# Substitutions in a nanobody designed against adenosylmethionine decarboxylase

Our target was adenosylmethionine decarboxylase: MQGLHLIADLYQCECNPKFLLDRDVLESKCVQFCQDAGLTPLGAYFYQFTHDTGEQAGVTGTVVLAESHVAIHTWPETGAVTLDIYVCNFSRDNSDRARAVYDKLVAMLKPGQIQAQDIMRGELPLAAAA

The starting nanobody, numbered sequentially along its chain, was: EVQLVESGGGLVQPGGSLRLSCAASGFTGRIRKMAWYRQAPGKGRELVAGIYGGTHPYYADSVKGRFTISRDNAKNTLYLQMNSLRPEDTAVYYCAAIQPPSGSPFVYTRYWGQGTLVTVSS

Folding the sequences together gives this model.
């Protein structure tokens, strides 16, 4: 079974802060982007962090897909986001759909710098570069 | 040297208004977030209002509709307009600023001012 795993660290995100701070807003966008890309959301769980002083401190969450998942974690204080998008290609090739979700998230979050990898799952082995 | 200097505190009657200011100086990069916190006697410090770079204000529920946060980017000055003041708003009000470092998503520096006293009393 092959799949595409997109992994990214986003730094200095210049988006509207609500996308980093608010659980319900971020969940809605993640689910919407998956649906718009033609993936099949089955459920989602997003958790709202709060500071001891009472304000929103970030969000961590997962969208469960029939094709596998999207996961995201935000750090509003630094403007950082970590995300991963994994799709299985069991019944059809979902790689373009996964990349579409990635592109929508990056466009929304407006990072200043990105560190990203594409990993093909279900193929062995990848040799480490020196 | 990084400094946050608050002003505008004082004694005011219930229902009155005050405007707090916080002048920020000595920052060498972008200020990610500025915010007002307050600490009443015998209580922990709590958020009042904040504003992230990109001009997104947010408020504690206890002050929504009464307080307005704003920032003058040209002067690098944060404001808090406090209307319809109540005795429970009595506290030392602190300005805070966050400047993220390059690199790690887990590390940032938070700066505090010395505070300005607001007393709401008859």
């Amino acid at each position: 079974m092959q799949g595409l795993h997109l992994i990214a660290d986003l730094y200095q995100c210049e988006c509207n802060p609500k996308f980093l701070l608010d659980r319900d807003v971020l969940e809605s966008k993640c689910v919407q982007f998956c649906q718009d890309a033609g993936l099949t959301p089955l459920g989602a769980y997003f958790y709202q962090f709060t500071h001891d002083t009472g304000e929103q401190a970030g969000v961590t969450g997962t969208v469960v897909l029939a094709e596998s998942h999207v996961a995201i974690h935000t750090w509003p204080e630094t403007g950082a986001v970590t995300l991963d998008i994994y799709v299985c290609n069991f019944s059809r090739d979902n790689s373009d759909r996964a990349r579409a979700v990635y592109d929508k998230l990056v466009a929304m979050l407006k990072p200043g710098q990105i560190q990203a990898q594409d990993i093909m799952r279900g193929e062995l082995p990848l040799a480490a570069a020196a | 040297e990084v400094q946050l200097v608050e002003s505008g505190g004082g004694l005011v009657q219930p229902g009155g208004s005050l405007r707090l200011s916080c002048a920020a100086s000595g920052f060498t990069g972008r200020i990610r977030k500025m915010a007002w916190y307050r600490q009443a006697p015998g209580k922990g410090r709590e958020l009042v209002a904040g504003i992230y770079g990109g001009t997104h204000p947010y408020y504690a529920d206890s002050v929504k509709g009464r307080f307005t946060i704003s920032r003058d980017n040209a002067k690098n000055t944060l404001y808090l307009q406090m209307n319809s003041l109540r005795p429970e708003d009595t506290a030392v009000y602190y300005c805070a600023a966050i400047q993220p470092p390059s690199g790690s998503p887990f590390v940032y520096t938070r700066y505090w001012g010395q505070g300005t006293l607001v007393t709401v009393s008859s």

Every structure and binding outcome here was predicted by computer, and none was measured.

Trial 1. We began with Arg30Leu and Gly103Pro. The binder's Arg30, in CDR1, formed a salt bridge with target Glu14, while Gly103, in CDR3, had no lasting contact. The variant ranked worse than the starting design, which remained the parent sequence. The model could not place it reliably. Losing the charge pair may have mattered, but so may stiffening CDR3 with proline.

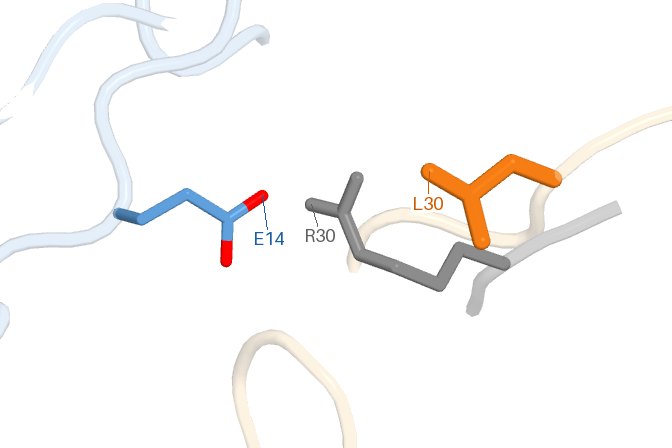
Arg30Leu beside target Glu14, with the old side chain in gray, the new one in orange and the target in blue. These views use one predicted model apiece and draw its polar contacts as dashes; the discussion ignores those that don't recur across predictions.

Trial 2. Next came Tyr52Leu with Phe106Tyr. In CDR2, Tyr52 lay against target Pro17, Leu21 and Pro76 and hydrogen-bonded to Glu77. In CDR3, Phe106 rested on target Trp75. This pair was predicted to bind far worse, and no dependable pose emerged. Perhaps leucine could not cover the nonpolar patch as the ring had, although this trial alone could not separate the substitutions.

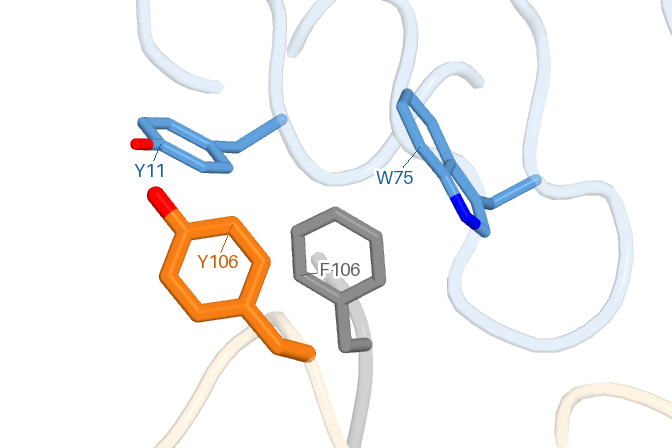
Phe106Tyr near target Tyr11 and Trp75, with the variant laid onto the parent's pose.

Trial 3. Arg30Asn changed the partner of target Glu14 again, and Tyr108Gln replaced a CDR3 ring lying against target Glu77 and Thr78. By the model, the result was far less likely to bind. Its position on the target was uncertain. The missing arginine was a suspect shared with trial 1, though both times another substitution came with it.

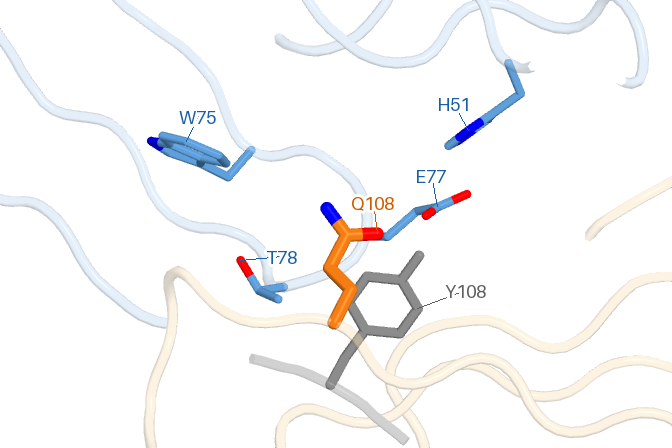
Tyr108Gln with target His51, Trp75, Glu77 and Thr78.

Trial 4. His56Val altered a CDR2 residue that sat against target Pro17. The ranking hardly moved, and the parent sequence stayed. Valine also met Pro17, while the binder's framework Tyr37 stopped packing against target Glu55. A small nonpolar side chain apparently sufficed against the proline ring.

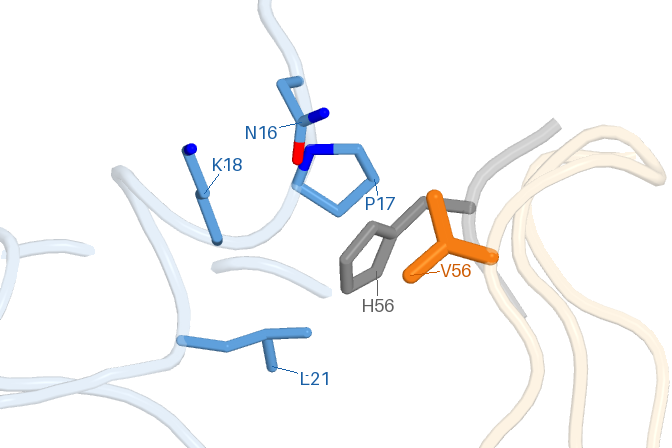
His56Val beside target Asn16, Pro17, Lys18 and Leu21.

Trial 5. Pro100Lys put a long, charged side chain where a CDR3 proline had touched target Thr78. Predicted binding was much weaker, and the model found no convincing arrangement. We might expect lysine to suit the nearby target Glu77, but proline also restricts the backbone, and it may have been holding the loop in shape.

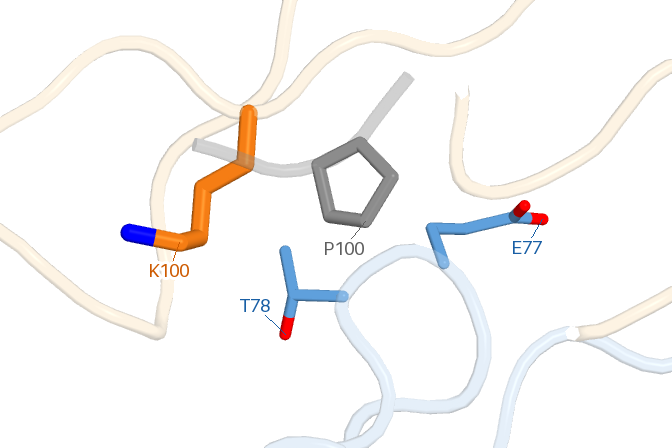
Pro100Lys near target Glu77 and Thr78.

Trial 6. Lys33Gly removed a CDR1 side chain that formed salt bridges with target Glu55 and Glu77. The variant ranked far worse and could not be positioned with confidence. Glycine gave up charge, bulk and backbone restraint all at once, so any of these could have been responsible.

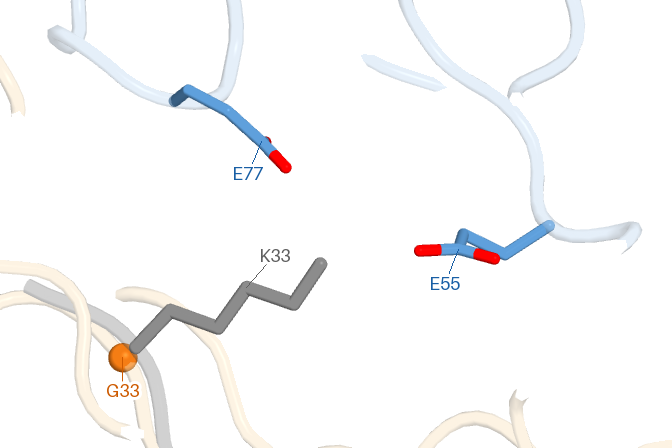
Lys33Gly with target Glu55 and Glu77, the variant overlaid on the parent's pose.

Trial 7. Phe106Tyr now came alone, adding a hydroxyl to the ring that rested on target Trp75. It was predicted to bind about as well as the parent sequence and was not kept. The tyrosine lay against target Ala80 instead, suggesting that either ring could find a surface here. That pointed to Tyr52Leu as the likely source of the loss in trial 2.

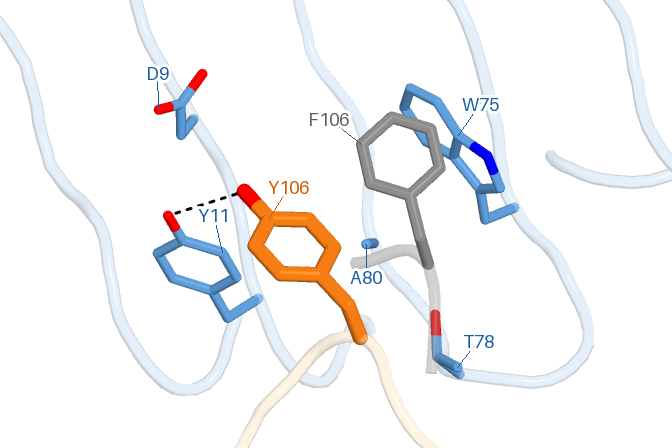
Phe106Tyr among target Asp9, Tyr11, Trp75, Thr78 and Ala80.

Trial 8. Tyr58Leu and Tyr108Asn came together. Tyr58, in CDR2, only grazed target Glu55, whereas Tyr108 leaned on target Glu77 and Thr78. The variant ranked about level, leaving the parent sequence in place. Leu58 brushed target Pro17 and Leu21, and Asn108 hydrogen-bonded to target Glu77. Among other shifts, binder His56 reached target Cys15, and binder Leu47 lost its backbone hydrogen bond to target Thr53. Neither tyrosine seemed essential, though gains and losses may have cancelled.

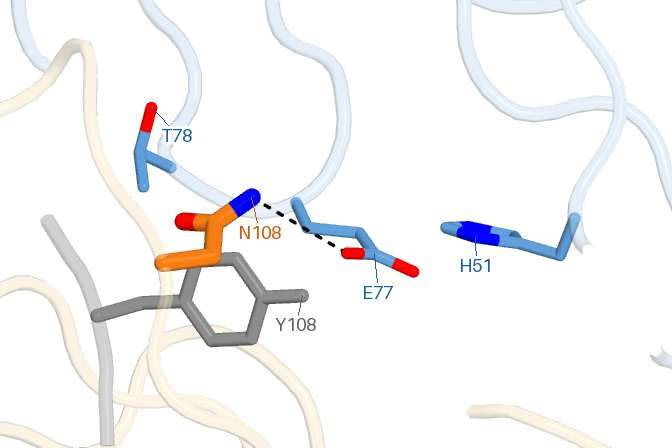
Tyr108Asn beside target His51, Glu77 and Thr78.

Trial 9. Gln99Glu and Tyr108Gly both fell in CDR3. Gln99 had no persistent target contact, and Tyr108 still lay against target Glu77 and Thr78. This variant ranked better and became the parent sequence. Glu99 made no steady contact either, and Gly108 scarcely reached target Thr78. Elsewhere, binder Lys33 gained packing against target Glu77, and binder Phe106 against target Tyr11. Removing the ring may have let these residues settle closer, but an indirect effect of Glu99 was also possible.

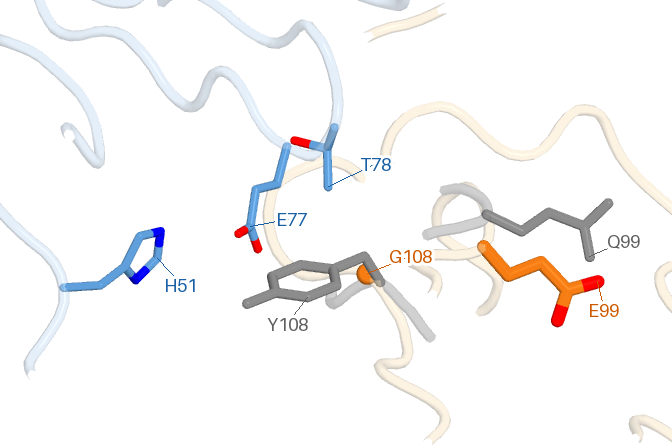
Tyr108Gly and Gln99Glu with target His51, Glu77 and Thr78.

Trial 10. Then came Tyr58Arg and Ile98Val. In the new parent, Tyr58 rested against target Glu55, and Ile98, in CDR3, against target Glu77. The pair was predicted to bind more tightly, and both were carried forward. Val98 kept the Glu77 contact, while Arg58 lay on target Pro17 and Leu21, plausibly through the nonpolar stretch of its side chain. Binder Arg32 gained a salt bridge to target Glu14, and binder His56 a hydrogen bond to that residue's backbone, although binder Lys33 lost its bridge to target Glu55. The benefit may have come from this wider adjustment, and neither substitution could take sole credit.

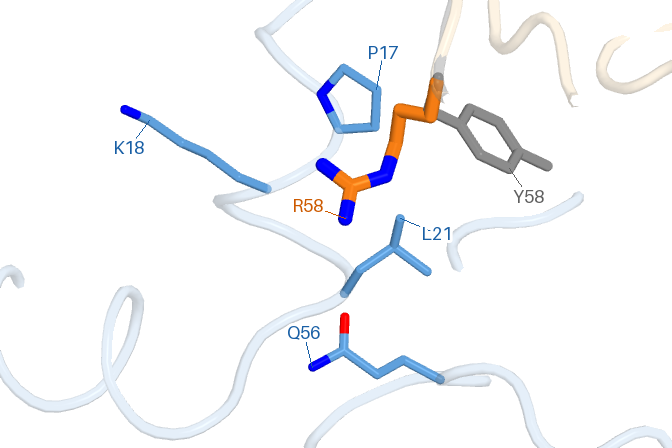
Tyr58Arg near target Pro17, Lys18, Leu21 and Gln56, with the old binder laid onto the new pose.

Trial 11. Tyr52Val shortened the side chain covering target Pro17, Leu21 and Pro76. The model judged this variant far less likely to bind and gave it no trustworthy pose. Valine, like leucine earlier, was hydrophobic, so the patch probably needed the reach and broad face of the ring as well.

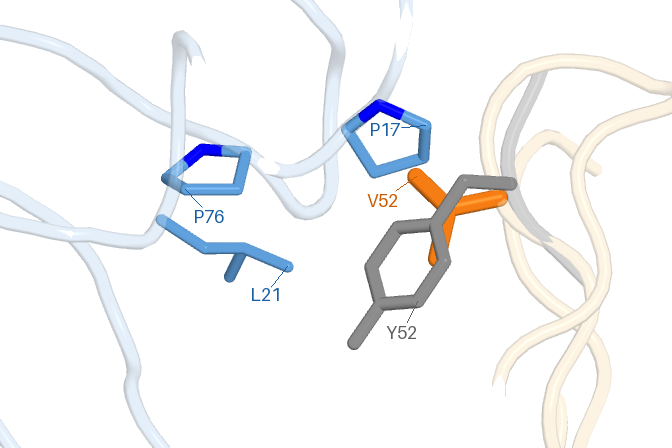
Tyr52Val with target Pro17, Leu21 and Pro76.

Trial 12. His56Tyr enlarged a residue that by now touched target Cys15 and Pro17 and hydrogen-bonded to the Glu14 backbone. It ranked far worse. The tyrosine spread across target Asn16, Pro17, Lys18 and Leu21 without that hydrogen bond, and binder Arg58 lost its hold on Pro17 and Leu21. Since valine had been tolerated in an earlier parent, the likely problem was a larger ring competing with its neighbour for the same surface.

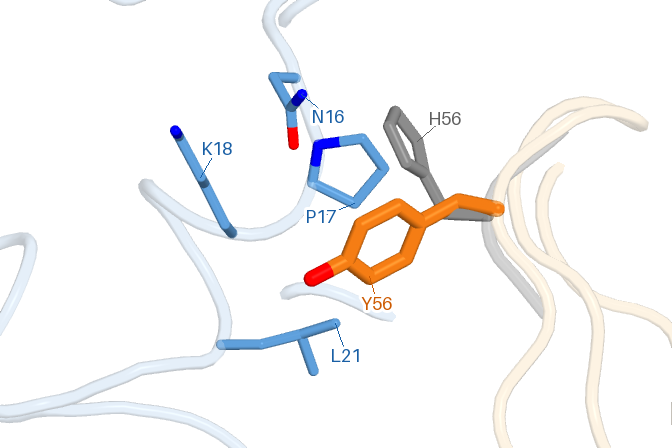
His56Tyr beside target Asn16, Pro17, Lys18 and Leu21, with the old binder overlaid on the new pose.

Trial 13. Arg58Asn was paired with Phe106Tyr. Arg58 lay on target Pro17 and Leu21, while Phe106 now sat among target Tyr11, Trp75, Ala80 and Thr82, with a backbone hydrogen bond to Thr78. The prediction was for weaker binding. Tyr106 preserved those contacts, but Asn58 only skimmed target Leu21. Given the neutral result in trial 7, the short, polar asparagine was the likelier cause.

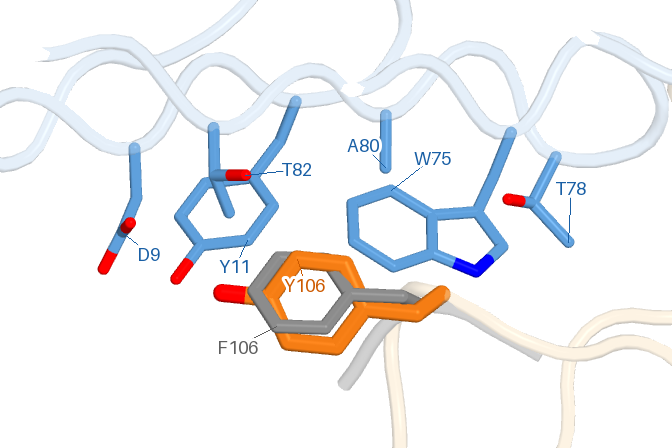
Phe106Tyr among target Asp9, Tyr11, Trp75, Thr78, Ala80 and Thr82.

Trial 14. Arg30Met and Gly54Pro both lay near target Glu14, which Arg30 held in a salt bridge and Gly54, in CDR2, touched lightly. The variant was predicted to bind far worse, and its placement was unresolved. Methionine offered length without charge, so a lost salt bridge again fitted the result. However, proline could also have distorted CDR2.

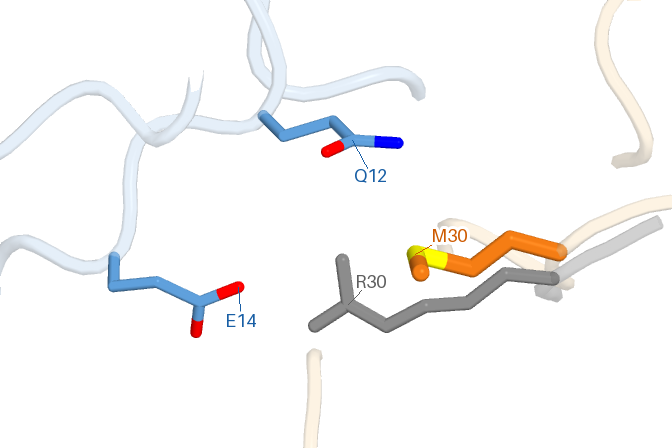
Arg30Met near target Gln12 and Glu14, with the variant laid onto the parent's pose.

Trial 15. Arg32Tyr changed a CDR1 residue that touched target Gln12 and Thr78, hydrogen-bonded to the Cys13 backbone and formed a salt bridge with Glu14. By the model, this variant was more likely to bind, and it became the parent sequence. Tyrosine kept the hydrogen bond and nestled against target Gln12, Cys13, Pro76, Thr78 and Gly79. Binder Lys33 regained its bridge to target Glu55, while binder Arg110 lost its own to that residue. A ring fitted between the two target loops apparently outweighed the lost charge.

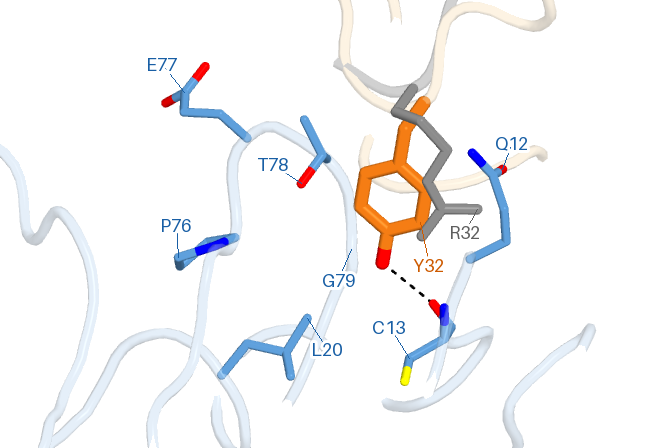
Arg32Tyr among target Gln12, Cys13, Leu20, Pro76, Glu77, Thr78 and Gly79.

Trial 16. Tyr52Val returned in this new parent, where Tyr52 still covered target Pro17, Leu21 and Pro76. Once more it ranked far worse. This time we had a pose, in which valine made only glancing contact with target Cys13 and Pro17. Binder Lys33 lost its bridge to target Glu55 and its packing against Glu77, and binder Tyr37 came away from target Thr53. The ring therefore seemed to help seat other parts of the interface too.

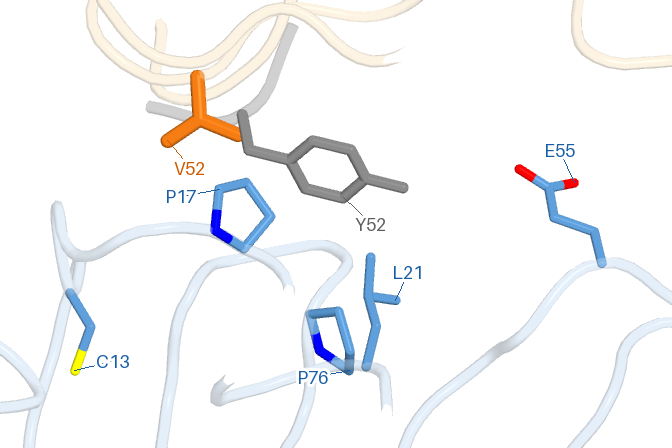
Tyr52Val with target Cys13, Pro17, Leu21, Glu55 and Pro76.

Trial 17. Lys33Ile replaced the lysine that bridged target Glu55 and Glu77 and also lay against the latter. Predicted binding was essentially unchanged, and the parent sequence was retained. Isoleucine lost the salt bridges but kept the packing. Set beside the large loss with glycine in the starting design, this suggested that bulk or backbone restraint mattered more here than charge.

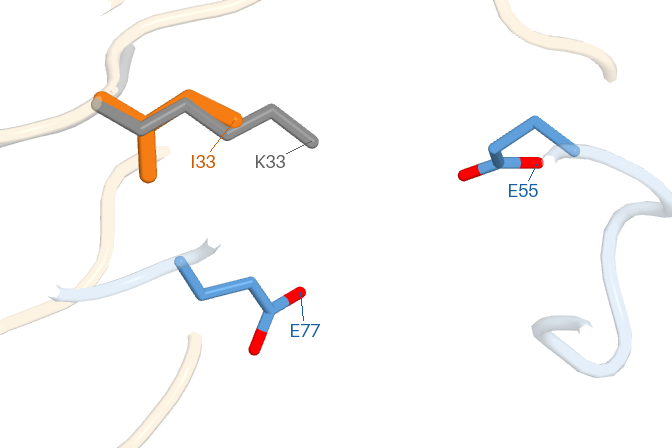
Lys33Ile beside target Glu55 and Glu77.

Trial 18. Arg58Lys changed the residue on target Pro17 and Leu21, and Val98Asn the one against target Glu77. The variant ranked about the same and was not adopted. Lys58 kept the Leu21 contact, and Asn98 still met Glu77. Binder Arg30 added a backbone hydrogen bond to target Gln12, and binder Val107 reached target Trp75. Lysine's long chain probably stood in for arginine's, and position 98 appeared tolerant.

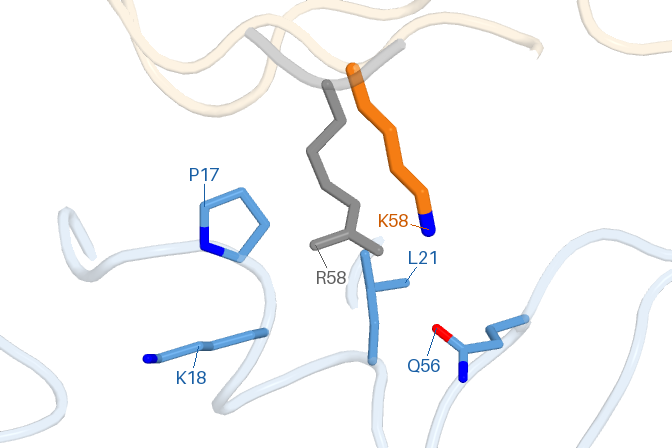
Arg58Lys near target Pro17, Lys18, Leu21 and Gln56.

The best design overall came from trial 15: EVQLVESGGGLVQPGGSLRLSCAASGFTGRIYKMAWYRQAPGKGRELVAGIYGGTHPRYADSVKGRFTISRDNAKNTLYLQMNSLRPEDTAVYYCAAVEPPSGSPFVGTRYWGQGTLVTVSS

It carried Arg32Tyr, Tyr58Arg, Ile98Val, Gln99Glu and Tyr108Gly. It ranked far better than the start, and its interface was predicted with moderate confidence.

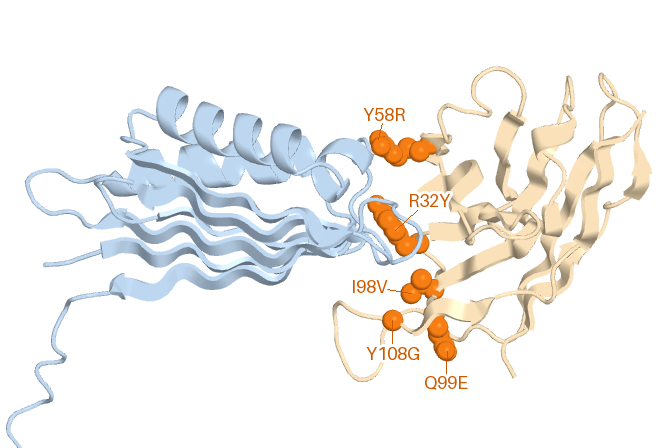
The whole final complex, with the target in pale blue, the binder in pale orange and the side chains that differ from the start as orange spheres.

So what did this target want from a binder? Above all, the predictions favored well-placed aromatic rings. The binder's Tyr52 covered target Pro17, Leu21 and Pro76, and its Tyr32 spanned the target loops around Cys13 and Pro76. Its Phe106 lay on the target strands at Asp9, Tyr11, Trp75, Ala80 and Thr82, where tyrosine also seemed acceptable. Beside the target helix, the model favored a long arginine or lysine at binder position 58 and a modestly sized residue at 56.

Facing the target's acidic loops, the favored design kept binder Arg30 against Glu14 and binder Arg110 against Glu77, although Arg30 was never changed alone and Arg110 never changed at all. Framework Tyr37 and Leu47, also unvaried, rested on target Glu55. Binder position 33 accepted lysine or isoleucine, and position 108 needed no ring.

The predictions argued against a smaller aliphatic residue at binder position 52, tyrosine at 56, glycine at 33 and lysine in place of Pro100. With less certainty, because these substitutions came in pairs, they also disfavored asparagine at 58, giving up Arg30 and putting proline in place of Gly54 or Gly103.